# Mutational analysis of a nanobody designed against a DUF3263 protein

The target is a DUF3263 domain-containing protein from Actinomycetes.

Target sequence: MRRCHVDGAREPTSPGSGETPQLAERDTAILAFEGRWWRSPGAKEEAIRLEFSLSAARYYQLLAVLIDSPLALAYDPMLVKRLQRMREARAVARAGRSLTLRD

Starting nanobody (VHH), numbered sequentially rather than by an antibody scheme: EVQLVESGGGLVQAGGSLRLSCAASGFIIDVDHIDWYRQAPGKQRVVVASIFSPSETDYSNSVKGRFTISRDNAKNTVYLQMNSLKPEDTAVYYCAAWVLVGGDLYYQYWGQGTQVTVSS

Predicted complex (target, then binder):
Amino acid sequence: MRRCHVDGAREPTSPGSGETPQLAERDTAILAFEGRWWRSPGAKEEAIRLEFSLSAARYYQLLAVLIDSPLALAYDPMLVKRLQRMREARAVARAGRSLTLRD
Amino acid sequence: EVQLVESGGGLVQAGGSLRLSCAASGFIIDVDHIDWYRQAPGKQRVVVASIFSPSETDYSNSVKGRFTISRDNAKNTVYLQMNSLKPEDTAVYYCAAWVLVGGDLYYQYWGQGTQVTVSS
Repeated sequence: MRRCHVDGAREPTSPGSGETPQLAERDTAILAFEGRWWRSPGAKEEAIRLEFSLSAARYYQLLAVLIDSPLALAYDPMLVKRLQRMREARAVARAGRSLTLRD
Repeated sequence: EVQLVESGGGLVQAGGSLRLSCAASGFIIDVDHIDWYRQAPGKQRVVVASIFSPSETDYSNSVKGRFTISRDNAKNTVYLQMNSLKPEDTAVYYCAAWVLVGGDLYYQYWGQGTQVTVSS
């Protein structure tokens, strides 16, 4: 345990928000973005770069964490559950593709 | 290849009901899930209802309790029953069928949409 009064002695890591926990503004924007229609994966990735200033890879890293967030589920249950189901469908399909054989 | 045709849109007074249909030609049994999207004037097209597998459904908060998505595999058709309609439900409604290929890729098939106008 460390409690020193020395300024700058340790990097605090306490999130310590005295406010009600809530999604960051970028996270709510990501959820809204996932509810939108995209004519192609390329169009979606271009919009990711323009609207978020993120690479597609970084965006999907953030999304993967977000869809498991209890705050995200409370904020937009329909989108979060839909994204979770799509992730599960991909996981099931990948298990079959690994040639564990069909039956 | 799946082709989708929406129908059942029209003009209705607030509080009224409409039933939209999405008739598919092709392999609806091979789709992973089917969505209804809507696009209000000046806004983005957004999902409002989804049906995964025969009985797993979900809805956006703005339509939950008022809209019901269902499907009839014998008729190769998906429905959106819209009750207690509000002027803010005014939009073009689209169905989309999603097919998962190779465990990684979702392909979408879209209809041309049907207009729903709710007057106050």

Every structure and binding outcome described here is computationally predicted, not measured.

(1) The first variant combines the binder mutations Asp58Tyr, Trp98Leu and Tyr106Ser. In CDR2, Asp58 touches target Met78 and forms salt bridges with Lys81 and Arg85. In CDR3, both aromatics rest on target Met86, with Tyr106 also reaching Arg90. The variant is predicted to bind more tightly and becomes the baseline. Tyr58 lies against target Met78, Lys81, Arg82 and Arg85, while Leu98 and Ser106 make little or no contact. Target Arg82 switches its hydrogen bond from binder Tyr37 to Ser50. The new ring plausibly suits the long aliphatic stems of these target side chains, although its contribution is not isolated.

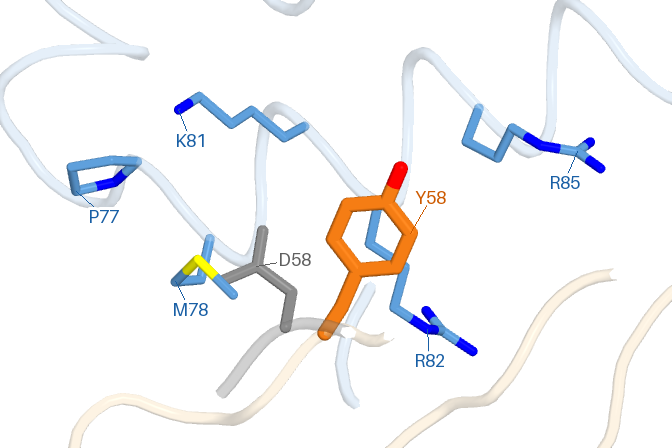
Asp58Tyr, with the old side chain gray, the new one orange, and target residues including Met78, Lys81, Arg82 and Arg85 blue. Only one of the repeated predictions is pictured each time, with dashes for its possible hydrogen bonds; the discussion ignores those that don't recur across predictions.

(2) Tyr59Trp enlarges a CDR2 residue that only grazes target Met78. The modelled interaction gets much stronger, and the mutation is carried forward. Trp59 now sits against Met78, suggesting that the broader indole covers this hydrophobic side chain better.

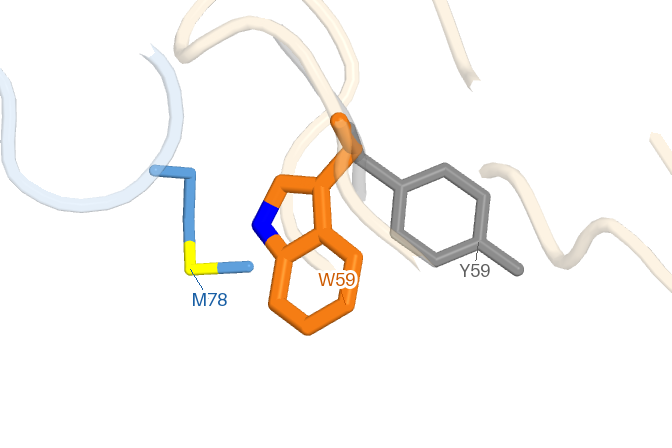
Tyr59Trp beside target Met78.

(3) Asp32Met, Tyr58Trp and Trp59Ile alter a CDR1 residue that brushes target Arg85 and Ala89, along with both aromatics on target Met78. This variant is expected to be a far weaker binder. No reliable binding mode emerges, so disruption of the aromatic pair is only a possible cause.

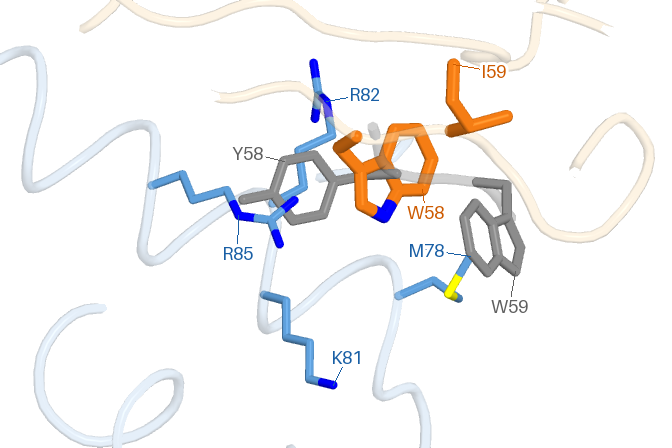
Tyr58Trp and Trp59Ile with target Met78, Lys81, Arg82 and Arg85.

(4) Ser50Thr, Ser53Asn and Thr57Val all fall in CDR2. Ser50 hydrogen-bonds to target Arg82, the Ser53 backbone bonds to target Arg85, and Thr57 skims target Met78. The modelled interface deteriorates sharply. Both hydrogen bonds survive and Thr50 adds packing against Arg82, but binder Tyr58 loses its hold on both arginines. The extra methyl group at position 50 may disturb their arrangement.

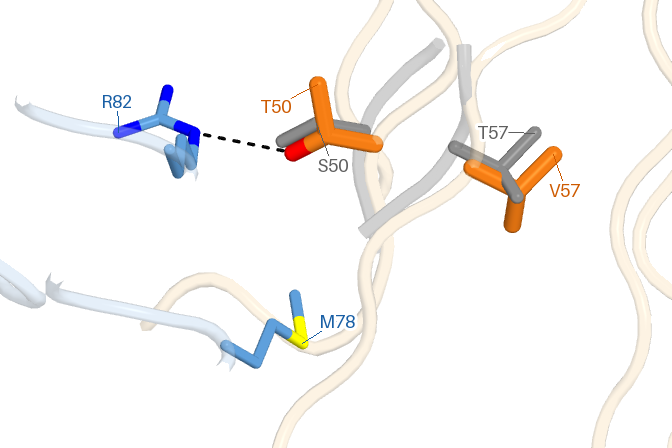
Ser50Thr and Thr57Val near target Met78 and Arg82.

(5) Asp32Ile, Ser53Tyr and Glu56Asp surround target Arg85, which the original residues meet through a light contact, a backbone hydrogen bond and a salt bridge, respectively. The combination is computed to be strongly unfavorable. The hydrogen bond and salt bridge persist, and Ile32 grazes target Ala89, so the contacts offer little explanation.

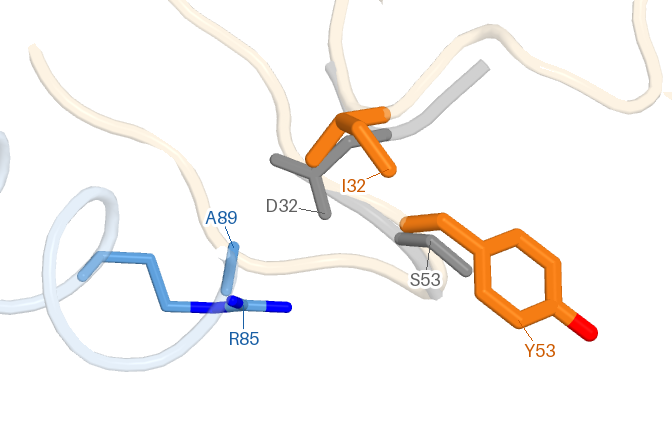
Ser53Tyr and Asp32Ile with target Arg85 and Ala89.

(6) Ile29Val, Phe52Asp and Tyr107Leu are introduced together. Of the original residues, only Phe52 in CDR2 steadily engages the target, at Arg82, Arg85 and Met86. Binding is predicted to be much weaker, and the nanobody cannot be placed with confidence. Loss of the Phe52 ring is the likeliest cause.

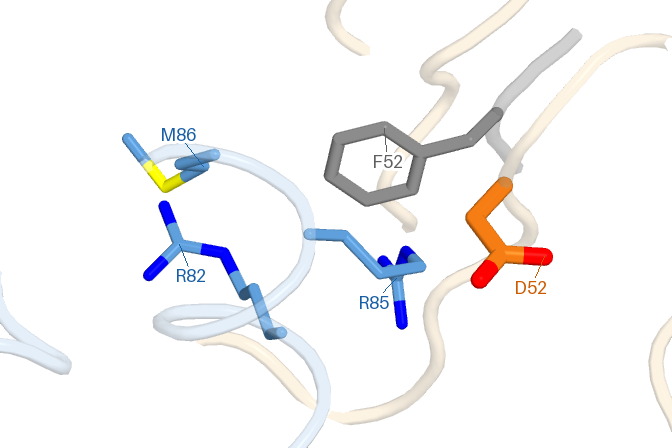
Phe52Asp with target Arg82, Arg85 and Met86.

(7) Ser50Trp, Glu56Trp and Trp59Leu replace the binder's hydrogen-bond partner for target Arg82, its salt-bridge partner for Arg85 and a ring covering Met78. The modelled interaction gets far weaker. The complex is poorly defined, perhaps because two bulky indoles cannot substitute for smaller polar groups beside the arginines.

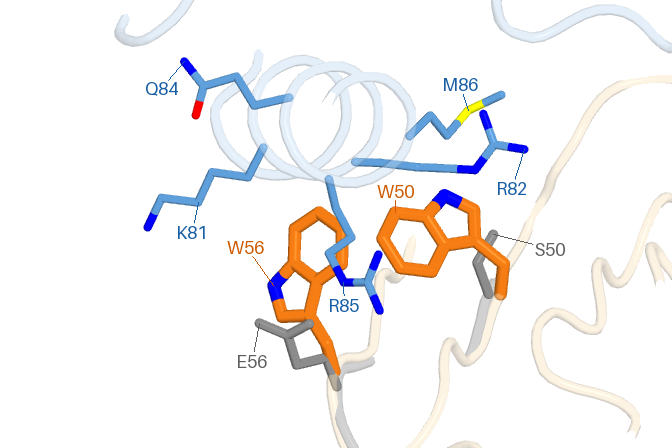
Glu56Trp and Ser50Trp, overlaid on the baseline pose, near target Lys81, Arg82 and Arg85.

(8) Phe52Asp alone removes the ring lying across target Arg82, Arg85 and Met86. The mutation is computed to be highly unfavorable and leaves no dependable binding geometry. It could therefore account for variant 6 by itself. Even beside two arginines, a short carboxylate apparently cannot replace aromatic packing.

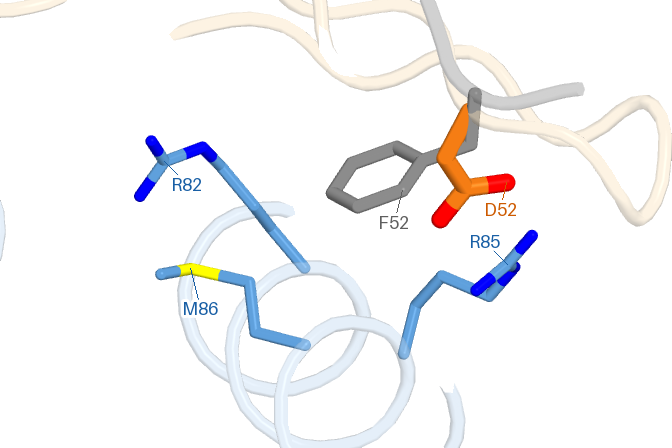
Phe52Asp, overlaid on the baseline pose, with target Arg82, Arg85 and Met86.

(9) Asp35Arg, Ser50Glu and Leu100Arg change the salt-bridge and hydrogen-bond partners of target Arg82, plus a CDR3 leucine that lightly touches target Ala93. A much weaker binder is expected, with no convincing docked structure. The new arginines may be repelled by the arginine-rich target helix, particularly where the charge is reversed opposite Arg82.

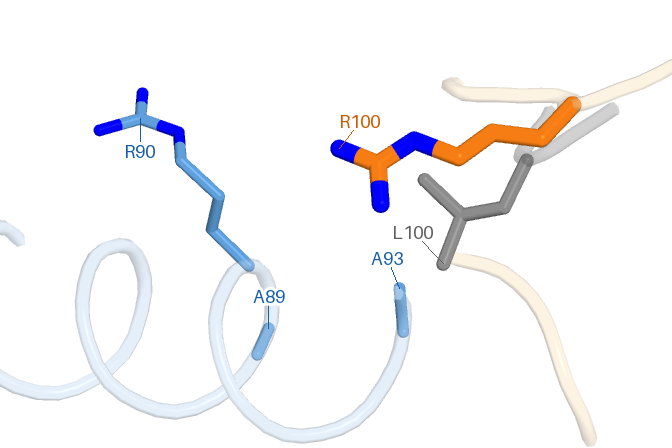
Leu100Arg, overlaid on the baseline pose, near target Ala89, Arg90 and Ala93.

(10) His33Phe replaces a CDR1 residue in marginal contact with target Arg82. The variant is predicted to bind far more weakly. Phe33 settles on target Arg85 and Met86, but the nanobody shifts, breaking the hydrogen bonds of its Ser50 and Ser53 and separating its Phe52 from Met86. In this background, the new packing seems not to repay those losses.

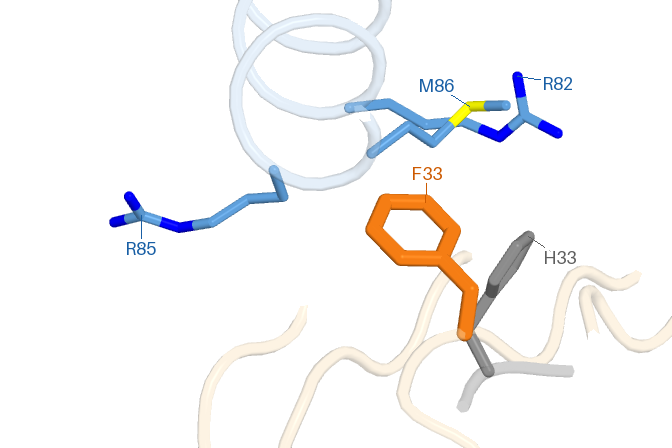
His33Phe with target Arg82, Arg85 and Met86.

(11) Asp104Gly removes a CDR3 side chain with no persistent contact in the baseline, although it pairs with target Arg94 in the starting design. The modelled interface deteriorates greatly. Gly104 makes no lasting contact either, so the contacts do not explain the result. Lost electrostatic attraction or a more flexible loop may contribute.

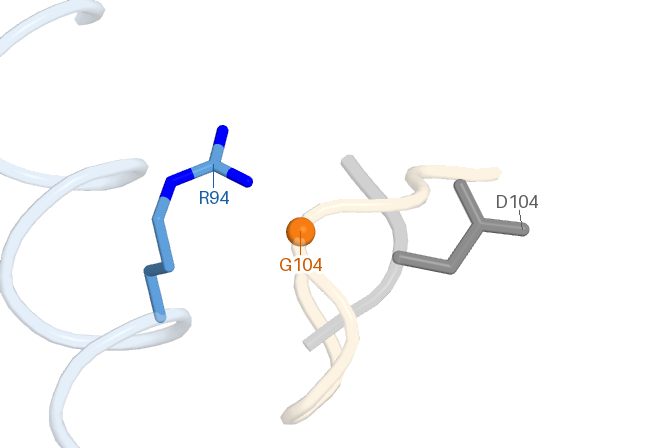
Asp104Gly near target Arg94.

(12) Asp32Tyr places a ring where the aspartate brushes target Arg85 and Ala89. It is computed to be strongly unfavorable, even though binder Leu105 gains packing against target Ala89 and Ala93. Tyr32 itself only just reaches target Leu99. All three variants lacking Asp32 fare poorly, consistent with a benefit from its negative charge near this basic surface.

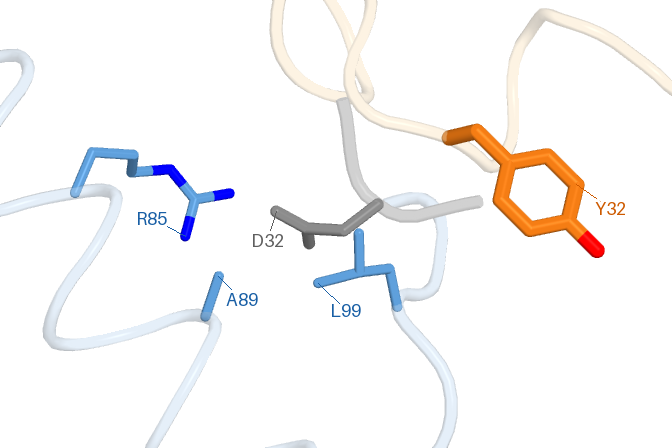
Asp32Tyr with target Arg85, Ala89 and Leu99.

(13) His33Phe returns alongside Pro54Glu and Tyr107Leu. His33 grazes target Arg82, while the other two have no stable target contacts. The modelled interface improves, and all three mutations enter the baseline. Phe33 again meets target Arg85 and Met86, and binder Phe52 trades target Arg82 and Met86 for Ala89. The binder loses its Ser53 hydrogen bond but, unlike in variant 10, keeps that of Ser50. Neither Glu54 nor Leu107 engages the target steadily, so one or both presumably act indirectly, through charge or loop shape.

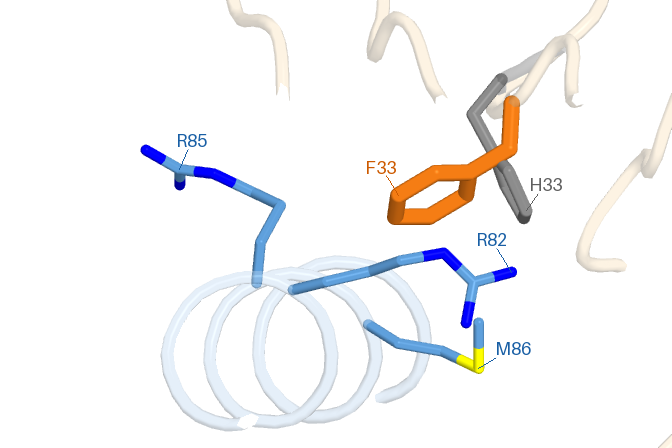
His33Phe beside target Arg82, Arg85 and Met86.

(14) The next variant carries Trp59Tyr, Gly102Arg and Gln108Asp. Trp59 covers target Met78, Gly102 skims target Ala93, Arg94 and Arg97, and Gln108 rests on target Trp37, hydrogen-bonding to it and to the Trp38 backbone. The modelled interaction gets much weaker. Tyr59 retains Met78 and binder Arg102 lies against Arg97, but Asp108 disengages and binder Trp110 leaves target Arg39. Loosening of the grip on this target loop is a likely contributor.

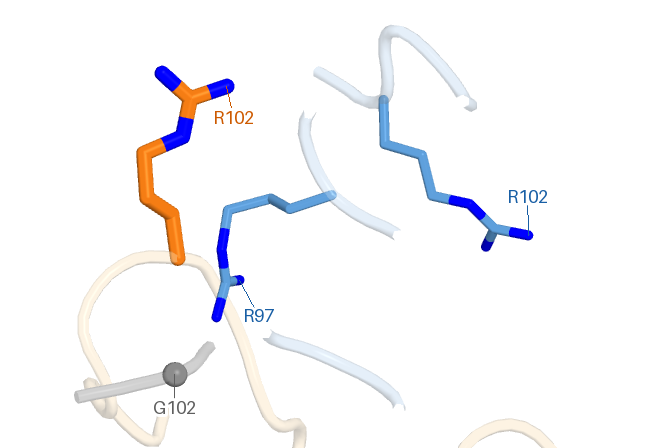
Gly102Arg near target Arg97 and Arg102, with the baseline binder overlaid on the new pose.

(15) Tyr58Trp, Leu100Asp and Gly102Tyr affect the ring spanning target Met78 to Arg85, a leucine now resting on target Ala89 and Arg90, and the glycine near target Arg97. The variant is expected to bind far more weakly. Its placement is uncertain, but an oversized ring at 58 or a charge at the nonpolar position 100 could be responsible.

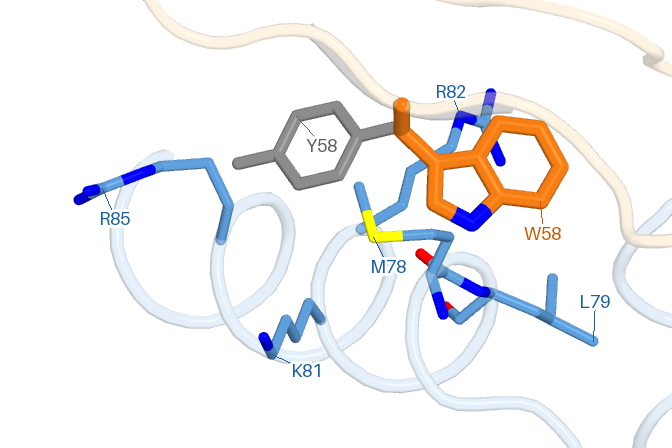
Tyr58Trp, overlaid on the baseline pose, with target Met78, Lys81, Arg82 and Arg85.

(16) Phe52Tyr adds a hydroxyl to the ring contacting target Arg85 and Ala89. Predicted binding is essentially unchanged, and the baseline keeps phenylalanine. Tyr52 preserves both contacts, although binder Tyr58 loses target Met78. Taken with Phe52Asp, this suggests that the ring is what matters here.

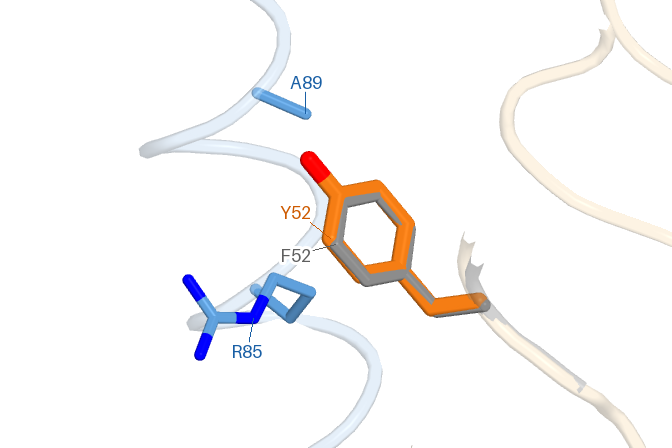
Phe52Tyr with target Arg85 and Ala89.

(17) Phe33Trp, Leu100Asp and Gly102Val alter the ring on target Arg85 and Met86, the leucine on target Ala89 and Arg90, and the glycine grazing the helix farther along. The modelled interface deteriorates markedly. Trp33 additionally reaches target Arg82, but Asp100 and Val102 hold no steady contact, and binder Gln108 stops packing against target Trp37. As in variant 15, aspartate may be a poor substitute for leucine's hydrophobic surface.

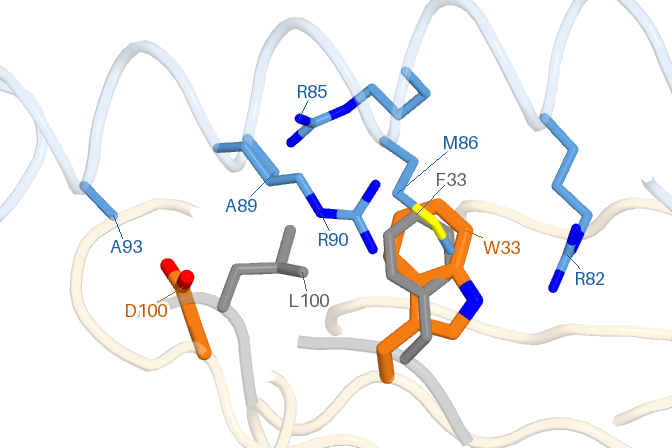
Phe33Trp and Leu100Asp along target Arg82, Arg85, Met86, Ala89 and Arg90.

(18) Leu105Gln makes polar a CDR3 residue that only brushes target Arg97. A far weaker binder is predicted. Gln105 loses that contact, while binder Gln108 and Trp110 give up part of their hold on target Trp37, Trp38 and Arg39. The leucine may therefore support the CDR3 conformation that presents them.

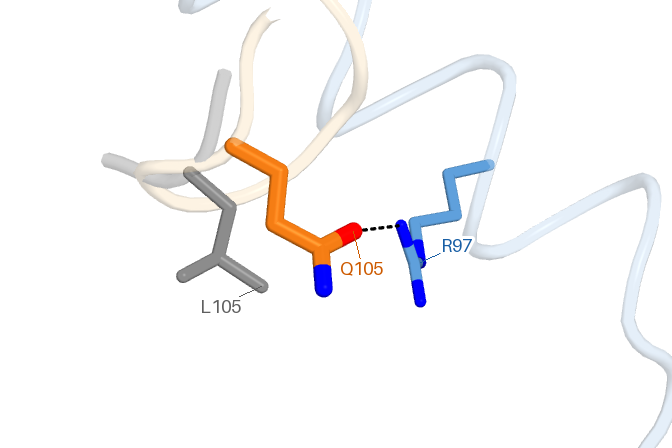
Leu105Gln near target Arg97.

(19) Leu100Trp, Gly103Phe and Gln108Tyr put aromatics in place of the leucine on target Ala89 and Arg90, a glycine grazing target Arg94, and the glutamine bonded to target Trp37 and Trp38. The combination is computed to be highly unfavorable. No well-defined complex results, possibly because of crowding and the loss of the glutamine's hydrogen bonds.

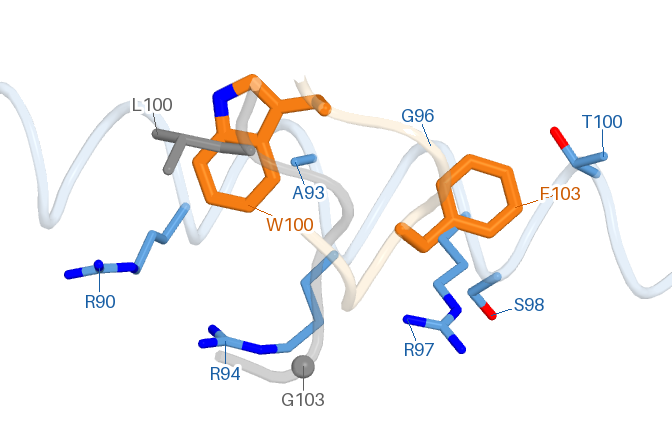
Leu100Trp and Gly103Phe, overlaid on the baseline pose, near target Arg90, Ala93, Arg94 and Arg97.

The best design overall is variant 13, which is predicted to bind much more tightly than the starting nanobody. It carries His33Phe, Pro54Glu, Asp58Tyr, Tyr59Trp, Trp98Leu, Tyr106Ser and Tyr107Leu.

Final sequence: EVQLVESGGGLVQAGGSLRLSCAASGFIIDVDFIDWYRQAPGKQRVVVASIFSESETYWSNSVKGRFTISRDNAKNTVYLQMNSLKPEDTAVYYCAALVLVGGDLSLQYWGQGTQVTVSS

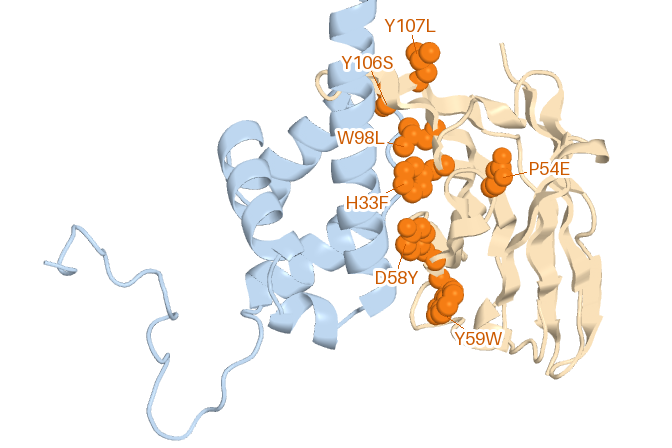
The final complex, with the target pale blue, the binder pale orange and the side chains that differ from the start as orange spheres.

Against this target, the predictions favor aromatic coverage of the helical face from Met78 to Ala89. On the binder, this means tyrosine at 58, tryptophan at 59 and phenylalanine or tyrosine at 52, with Leu100 extending the packing to target Arg90. Phe33 appears in an improved design only alongside Glu54 and Leu107. The target's arginines also take specific polar partners: binder Asp35 and the small Ser50 for Arg82, Glu56 for Arg85, and Asp104 for Arg94. The target segment from Gly35 to Arg39 is held by binder Gln108 and framework residues Tyr37, Gln44 to Val47, and Trp110.

The predictions disfavor aspartate at the packing position 52 and, on the weaker evidence of combined mutations, charge at 100, added arginines, and extra bulk at 50 or 58. They also favor retaining binder Asp32 and Leu105, whose replacement is costly in the models even though both have little direct contact with the target.